User: A tyrosine sits in a loop of this target, a DUF3168 domain-containing protein from Mycetocola, just ahead of a stretch rich in aspartate and proline. What suits such a surface? I start from a 64-residue minibinder.

Target: MGRVEFPDSEVMVTDFLKTRVEGDAAAFVPKVIPPRFIQIMRVGGAADNRAVETVSISWTAWGKSKADASAAAQKLRSVFLNDYSAMPLVRGLTEVTGPYFDPDPDTGRARYSGQVSLRVRGKRII

Starting binder: SELERLIEQVKSEPFDENSEKILEELKKIIESGDEKAKQVAHRYHVRALQKLQRLRAKEEEEKQ

A model of the two together, with the target as the first chain:
């Protein structure tokens, strides 16, 4: 078996989301949070073996209102559940926690959060 | 309970003095707690990581 490297899962997921949901997606929360914004954060994970890792990904979706944030969260959830295989290295997805109301403690802005677990294959590098 | 105390520490300010210890304790519950405790610990582990990330971003801005 050749050498493998696992992808940057935050970059991989944010890139996947940018073409599929409204609003920006990033690993860090900007100083000024847009009306629709998604933070993606890897919150855990371990290699199952040299070729596959299991990665825990938290997502948080801000909206203009509670209803708007809820709609954003449900759209994001739908994209994960239906489209995760568009990420070529992702072998599977399990929903750990569905959307829950999680208002921003800094600003009070409406947002919903959830968590998925991804099985990710390493990319062969030589 | 210990989980309830960790939750209050994540919510309270200042957080930064004990953030590594809080993160470590939440991680232990995630790895070995019962299923309900694991779900709650996951949520607050994420909130703690987000809070720490935002605190560090504010500190970087203040240095400029």

Expert: Rings offer packing and aspartates attract positive charge, but the starting binder has no reliably placed pose. Every structure and outcome here is computed, not measured in a lab.

User: If I mutate the binder's Arg47 to Gln, Leu49 to Phe and Gln53 to Glu, does predicted binding go down?

Expert: Yes, it drops. All three lie in helix 3, and together they make it more negative. Neither design docks convincingly, so contacts cannot explain the drop.

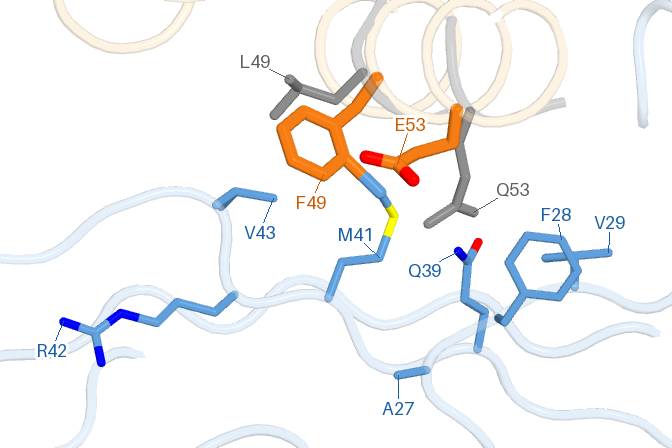
Gln53 to Glu and Leu49 to Phe near target Phe28, Gln39 and Met41, with old side chains gray, new ones orange and target residues blue. Each close-up shows one of several predicted models, with close polar atoms joined by dashes; the description keeps to bonds found in a majority of the models.

User: Is the interaction likely to be reinforced by Gln53 to Phe alone?

Expert: No, it is predicted to be undermined. An aromatic ring replaces a polar amide, but there is still no dependable pose to interpret.

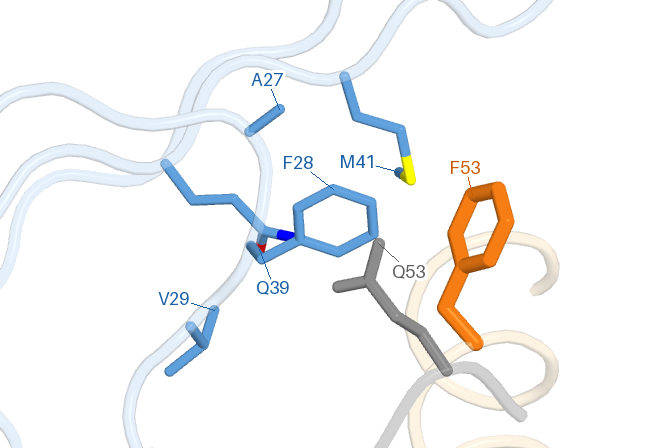
Gln53 to Phe near target Ala27, Phe28 and Gln39.

User: True or false: the Leu49 to Tyr variant is predicted to bind less tightly than the baseline.

Expert: False; it binds more tightly in the model, and a defined pose appears. Tyr49 rests against the target's Met41 and Val43 and hydrogen-bonds to its Glu10. Tyrosine plausibly suits this spot by covering a greasy patch while offering a hydroxyl at its polar edge. This becomes the baseline.

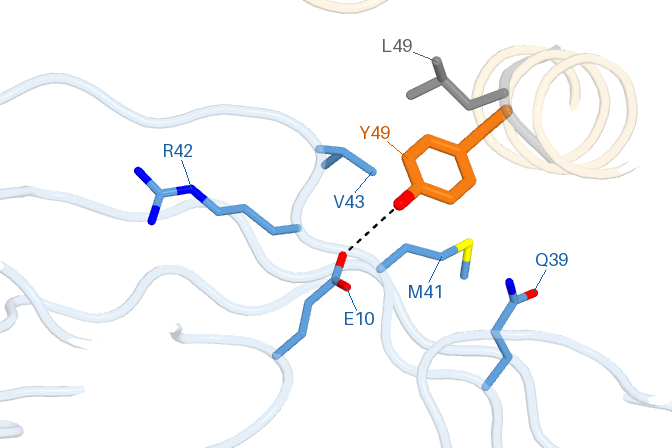
Leu49 to Tyr near target Glu10, Met41 and Val43.

User: Does Tyr49 to Glu weaken or strengthen the association?

Expert: It weakens it greatly in the prediction, and the pose becomes uncertain. Glutamate probably covers the target's Met41 and Val43 poorly, and it would bring negative charge toward Glu10. Tyr49 stays.

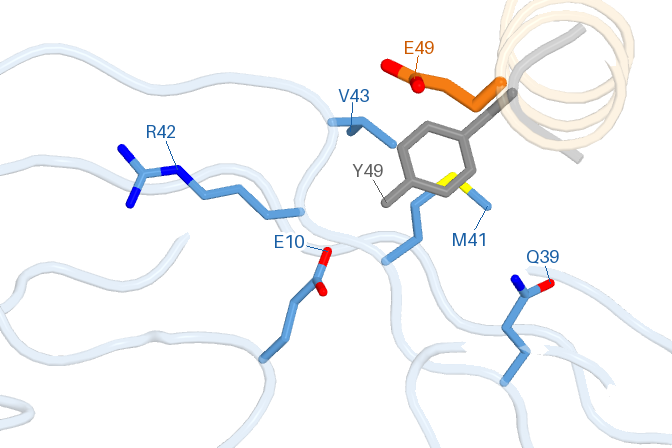
Tyr49 to Glu near target Glu10, Met41 and Val43.

User: Would the Arg43 to Tyr variant bind better or worse than the baseline?

Expert: Much worse, by prediction, with no clear docking. In helix 3, Arg43 lies against the target's Tyr100, makes a backbone hydrogen bond with it, bonds to the backbone of Phe101 and forms a salt bridge with Asp102. Tyrosine could pack, but it cannot supply that charge.

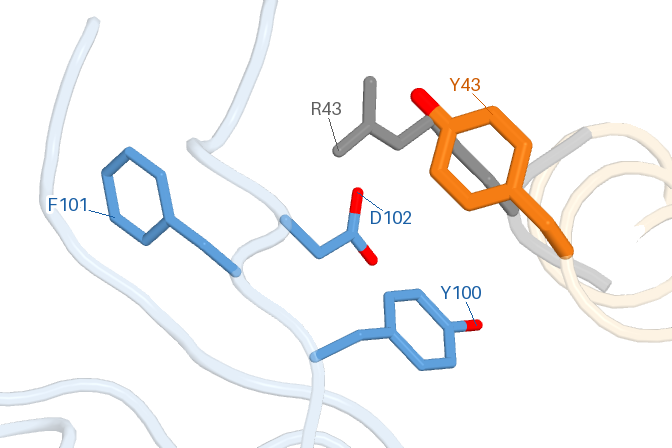
Arg43 to Tyr beside target Tyr100, Phe101 and Asp102.

User: How would you describe the impact of Tyr44 to Trp?

Expert: Strongly positive for predicted binding, so Trp44 joins the baseline. Neither ring keeps steady contact with the target, so the interface doesn't explain the gain. The larger ring might support helix 3 within the binder, but that is conjecture.

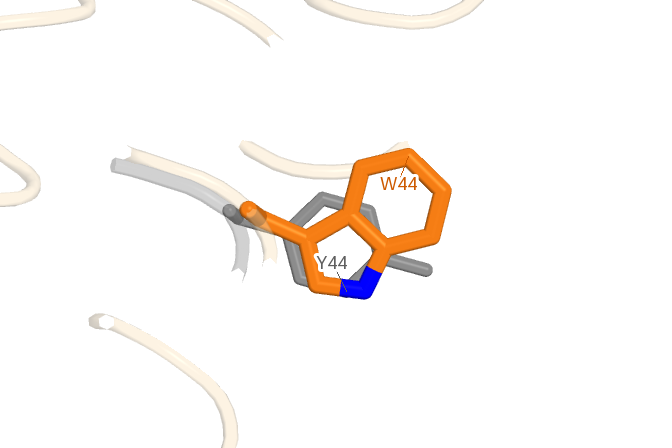
Tyr44 to Trp, with no target residue close enough to draw.

User: If I introduce Lys27 to Met, Lys38 to Leu and Arg54 to Lys, does binding go down?

Expert: No, it is predicted to go up, and all three carry forward. In helix 2, Lys27 only grazes the target's Val43 and Gly44, whereas Met27 settles against Val43. In helix 3, Leu38 brushes the target's Val96 and Thr97, where Lys38 has no lasting contact, and Lys54 keeps the salt bridge Arg54 makes to target Asp106.

The binder's His42 also gains packing on target Thr97 and a hydrogen bond to Gln115. Nonpolar side chains near the valines may help, but this step cannot apportion the credit.

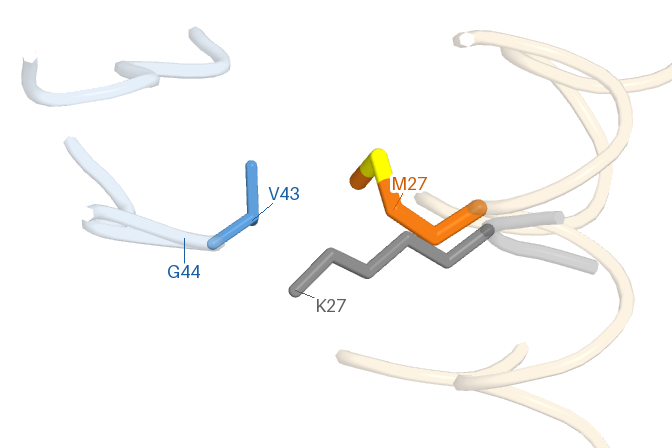
Lys27 to Met beside target Val43 and Gly44.

User: Is the interaction likely to be reinforced by Gln50 to Ile?

Expert: No, it is likely to be severely undermined, and the model loses its firm pose. From helix 3, Gln50 hydrogen-bonds to Gln39, Thr60 and Arg111 on the target's strands. An amide both donates and accepts hydrogen bonds. Isoleucine's side chain does neither, probably leaving those partners unsatisfied.

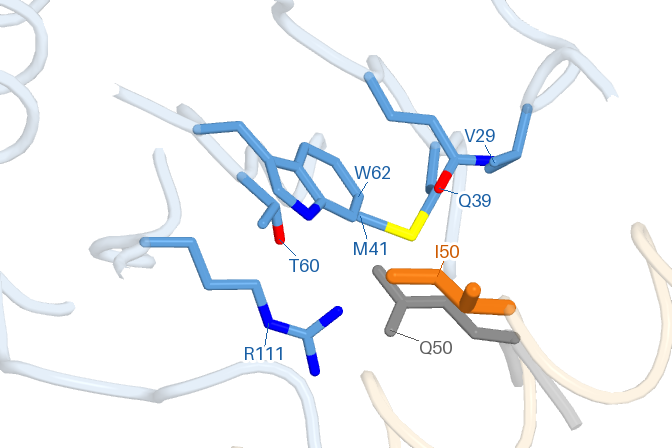
Gln50 to Ile near target Gln39, Thr60 and Arg111.

User: True or false: combining Gln9 to Asp, Arg47 to Lys and Gln53 to Asn gives looser binding than the baseline.

Expert: True; predicted binding is far looser, with no trustworthy pose. Gln9, in helix 1, has no regular target contact. Arg47 forms a salt bridge with the target's Asp102, hydrogen-bonds to the Pro103 backbone and leans on Pro105, despite the like charge of Arg111 nearby. Gln53 hydrogen-bonds to the target's Ala27 backbone and Gln39, and packs against Phe28.

Lysine keeps the charge but lacks arginine's flat, branched tip, and asparagine is shorter than glutamine. Either could matter, though no mutation is isolated here.

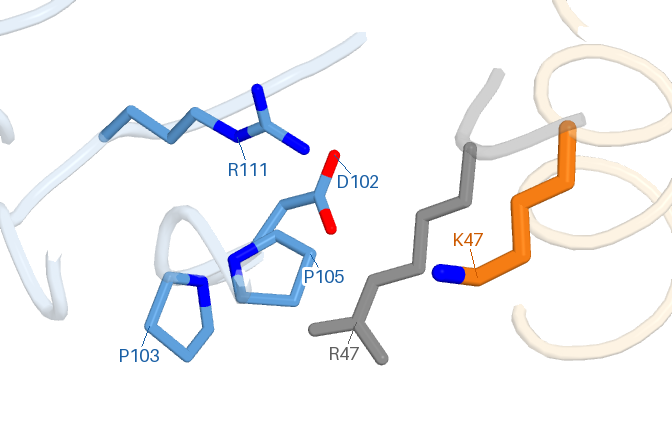
Arg47 to Lys near target Asp102, Pro103, Pro105 and Arg111.

User: Does Ile30 to Glu weaken or strengthen the association?

Expert: It weakens it sharply in the model, leaving the docking unresolved. Ile30, in helix 2, only skims the target's Gln115, which hardly accounts for such a loss. Perhaps a charge here disturbs the packing between the binder's helices.

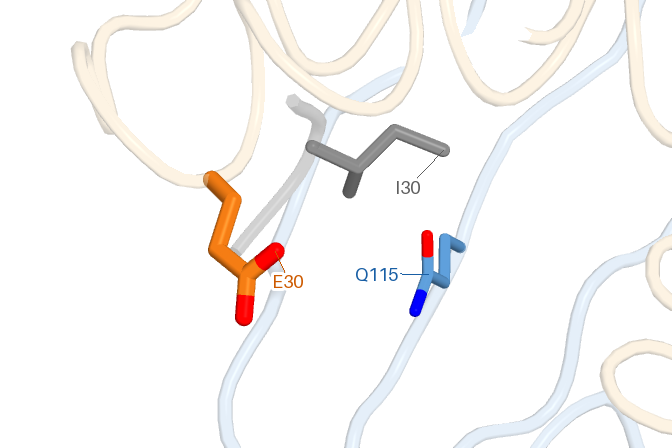
Ile30 to Glu near target Gln115, with the variant laid onto the earlier design's pose.

User: Would the His42 to Tyr variant bind better or worse?

Expert: Far worse is the prediction, with no settled pose. His42, in helix 3, hydrogen-bonds to the target's Ser58, Tyr100 and Gln115 while nestling against Thr97, Tyr100, Gly114 and Gln115. Tyrosine is longer and lacks the ring nitrogens, so it probably neither fits nor reproduces those bonds.

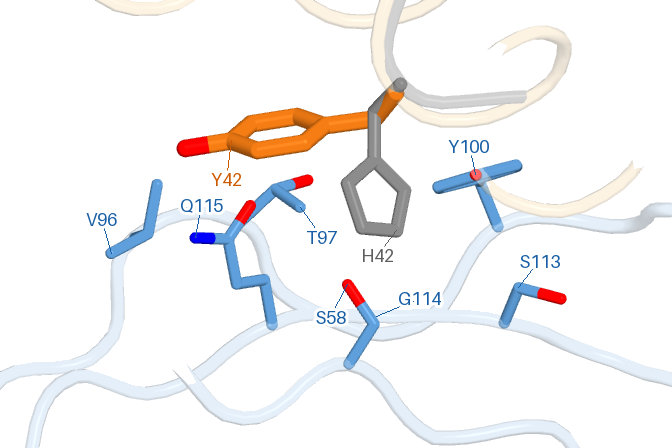
His42 to Tyr among target Ser58, Thr97, Tyr100 and Gln115, with the variant laid onto the earlier design's pose.

User: How would you describe the impact of Gln53 to Tyr on binding?

Expert: Very negative, most likely, and the pose is no longer reliable. A ring might seem a good neighbor for the target's Phe28, but it probably cannot reproduce the amide's bonds to Ala27 and Gln39. Phenylalanine here also fares worse on the starting design.

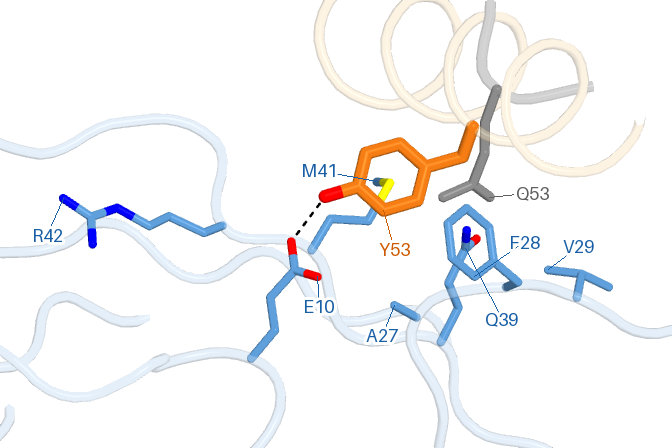
Gln53 to Tyr near target Ala27, Phe28 and Gln39.

User: If I introduce Arg47 to Leu, does binding go down?

Expert: Yes, it drops steeply in the prediction, and the binder's placement becomes doubtful. Leucine might still touch the target's Pro105, and it removes the like charge near Arg111, but its side chain cannot bond to Asp102 or Pro103. Since the variant containing Lys47 also falls, arginine's shape may matter along with its charge.

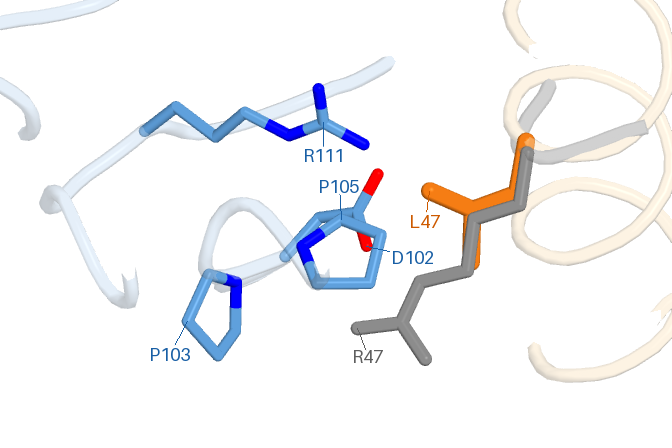
Arg47 to Leu near target Asp102, Pro103 and Pro105, with the variant laid onto the earlier design's pose.

User: Is the interaction likely to be reinforced by Met27 to Ile, Leu38 to Phe and Tyr49 to Asn?

Expert: No, it is expected to be heavily undermined, with no convincing pose. In the baseline, Met27 packs against target Val43, Leu38 lightly touches Val96 and Thr97, and Tyr49 covers Met41 and Val43, though it no longer shows the Glu10 bond. Losing that ring is a plausible cause, as with Glu49, but the branched Ile27 or bulkier Phe38 could contribute.

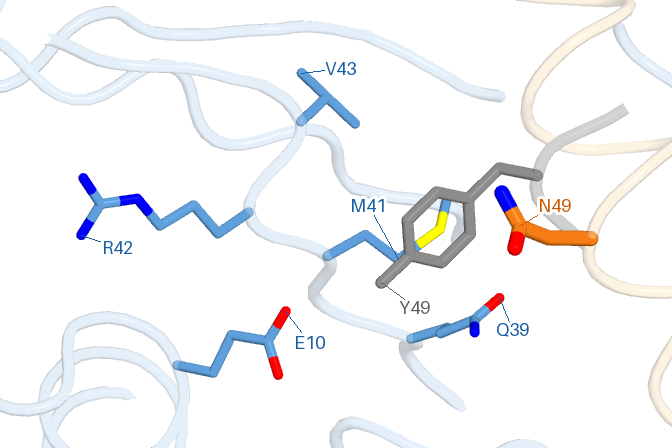
Tyr49 to Asn near target Met41 and Val43.

User: True or false: the Gln53 to Ala variant binds less tightly than the baseline.

Expert: True; it is modelled as binding much less tightly. Ala53 has no sustained contact, giving up the target's Ala27, Phe28 and Gln39, and the binder's Gln50 loses its bond to target Thr60 too. With both small and large replacements faring poorly, glutamine's reach and amide seem to matter, perhaps also by steadying Gln50.

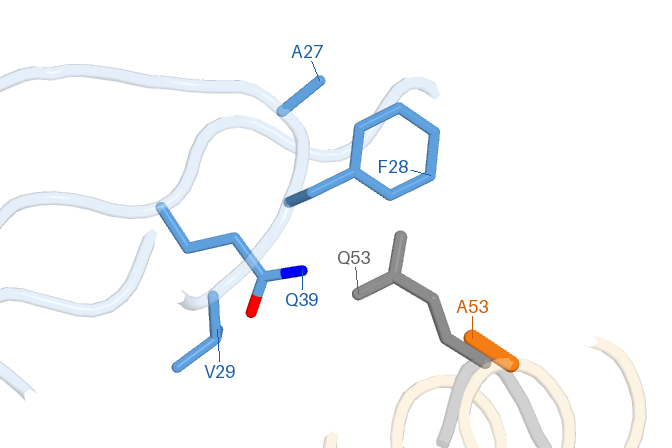
Gln53 to Ala near target Ala27, Phe28 and Gln39.

User: Does Arg43 to Trp weaken or strengthen the association?

Expert: It weakens it substantially, according to the model, and no secure pose remains. Arg43 packs against the target's Tyr100 and Asp102 and makes polar bonds along that loop. Like tyrosine, tryptophan offers a ring but no salt bridge to Asp102, suggesting that aromatic packing cannot stand in for arginine.

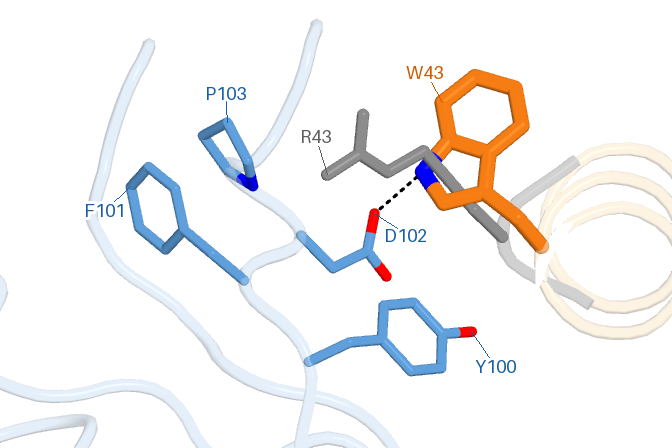
Arg43 to Trp beside target Tyr100, Phe101 and Asp102.

User: Which design comes out best, and what does this target want?

Expert: The best carries Leu49 to Tyr, Tyr44 to Trp, Lys27 to Met, Lys38 to Leu and Arg54 to Lys. It has a confidently modelled interface and is predicted to bind far better than the start.

Final binder: SELERLIEQVKSEPFDENSEKILEELMKIIESGDEKALQVAHRWHVRAYQKLQKLRAKEEEEKQ

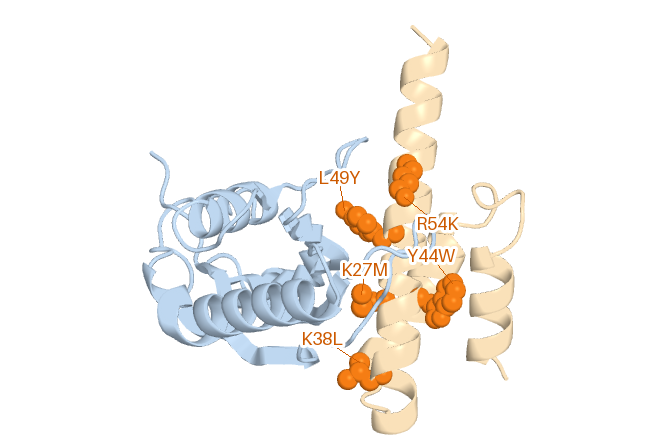
The whole final complex, target pale blue and binder pale orange, with side chains that differ from the start as orange spheres.

Expert: The predictions favor an interface carried by helix 3, with Arg43 and Arg47 facing the target's loop around Asp102. They favor precisely sized polar side chains: His42 beside the target's Tyr100, Ser58 and Gln115, and Gln50 and Gln53 sharing its Gln39.

Over the target's Met41 and Val43 they favor Tyr49, with nonpolar support from the binder's Met27, His45 and Val46. The model also pairs binder Lys54 with target Asp106 and binder Glu61 with target Lys31, though neither pairing is tested alone. Trp44 and Ile30 are favored despite little or no target contact.

The predictions disfavor replacing those arginines, His42 or either glutamine with aromatic or greasy side chains, trimming Gln53, and putting negative charge at binder position 30 or 49.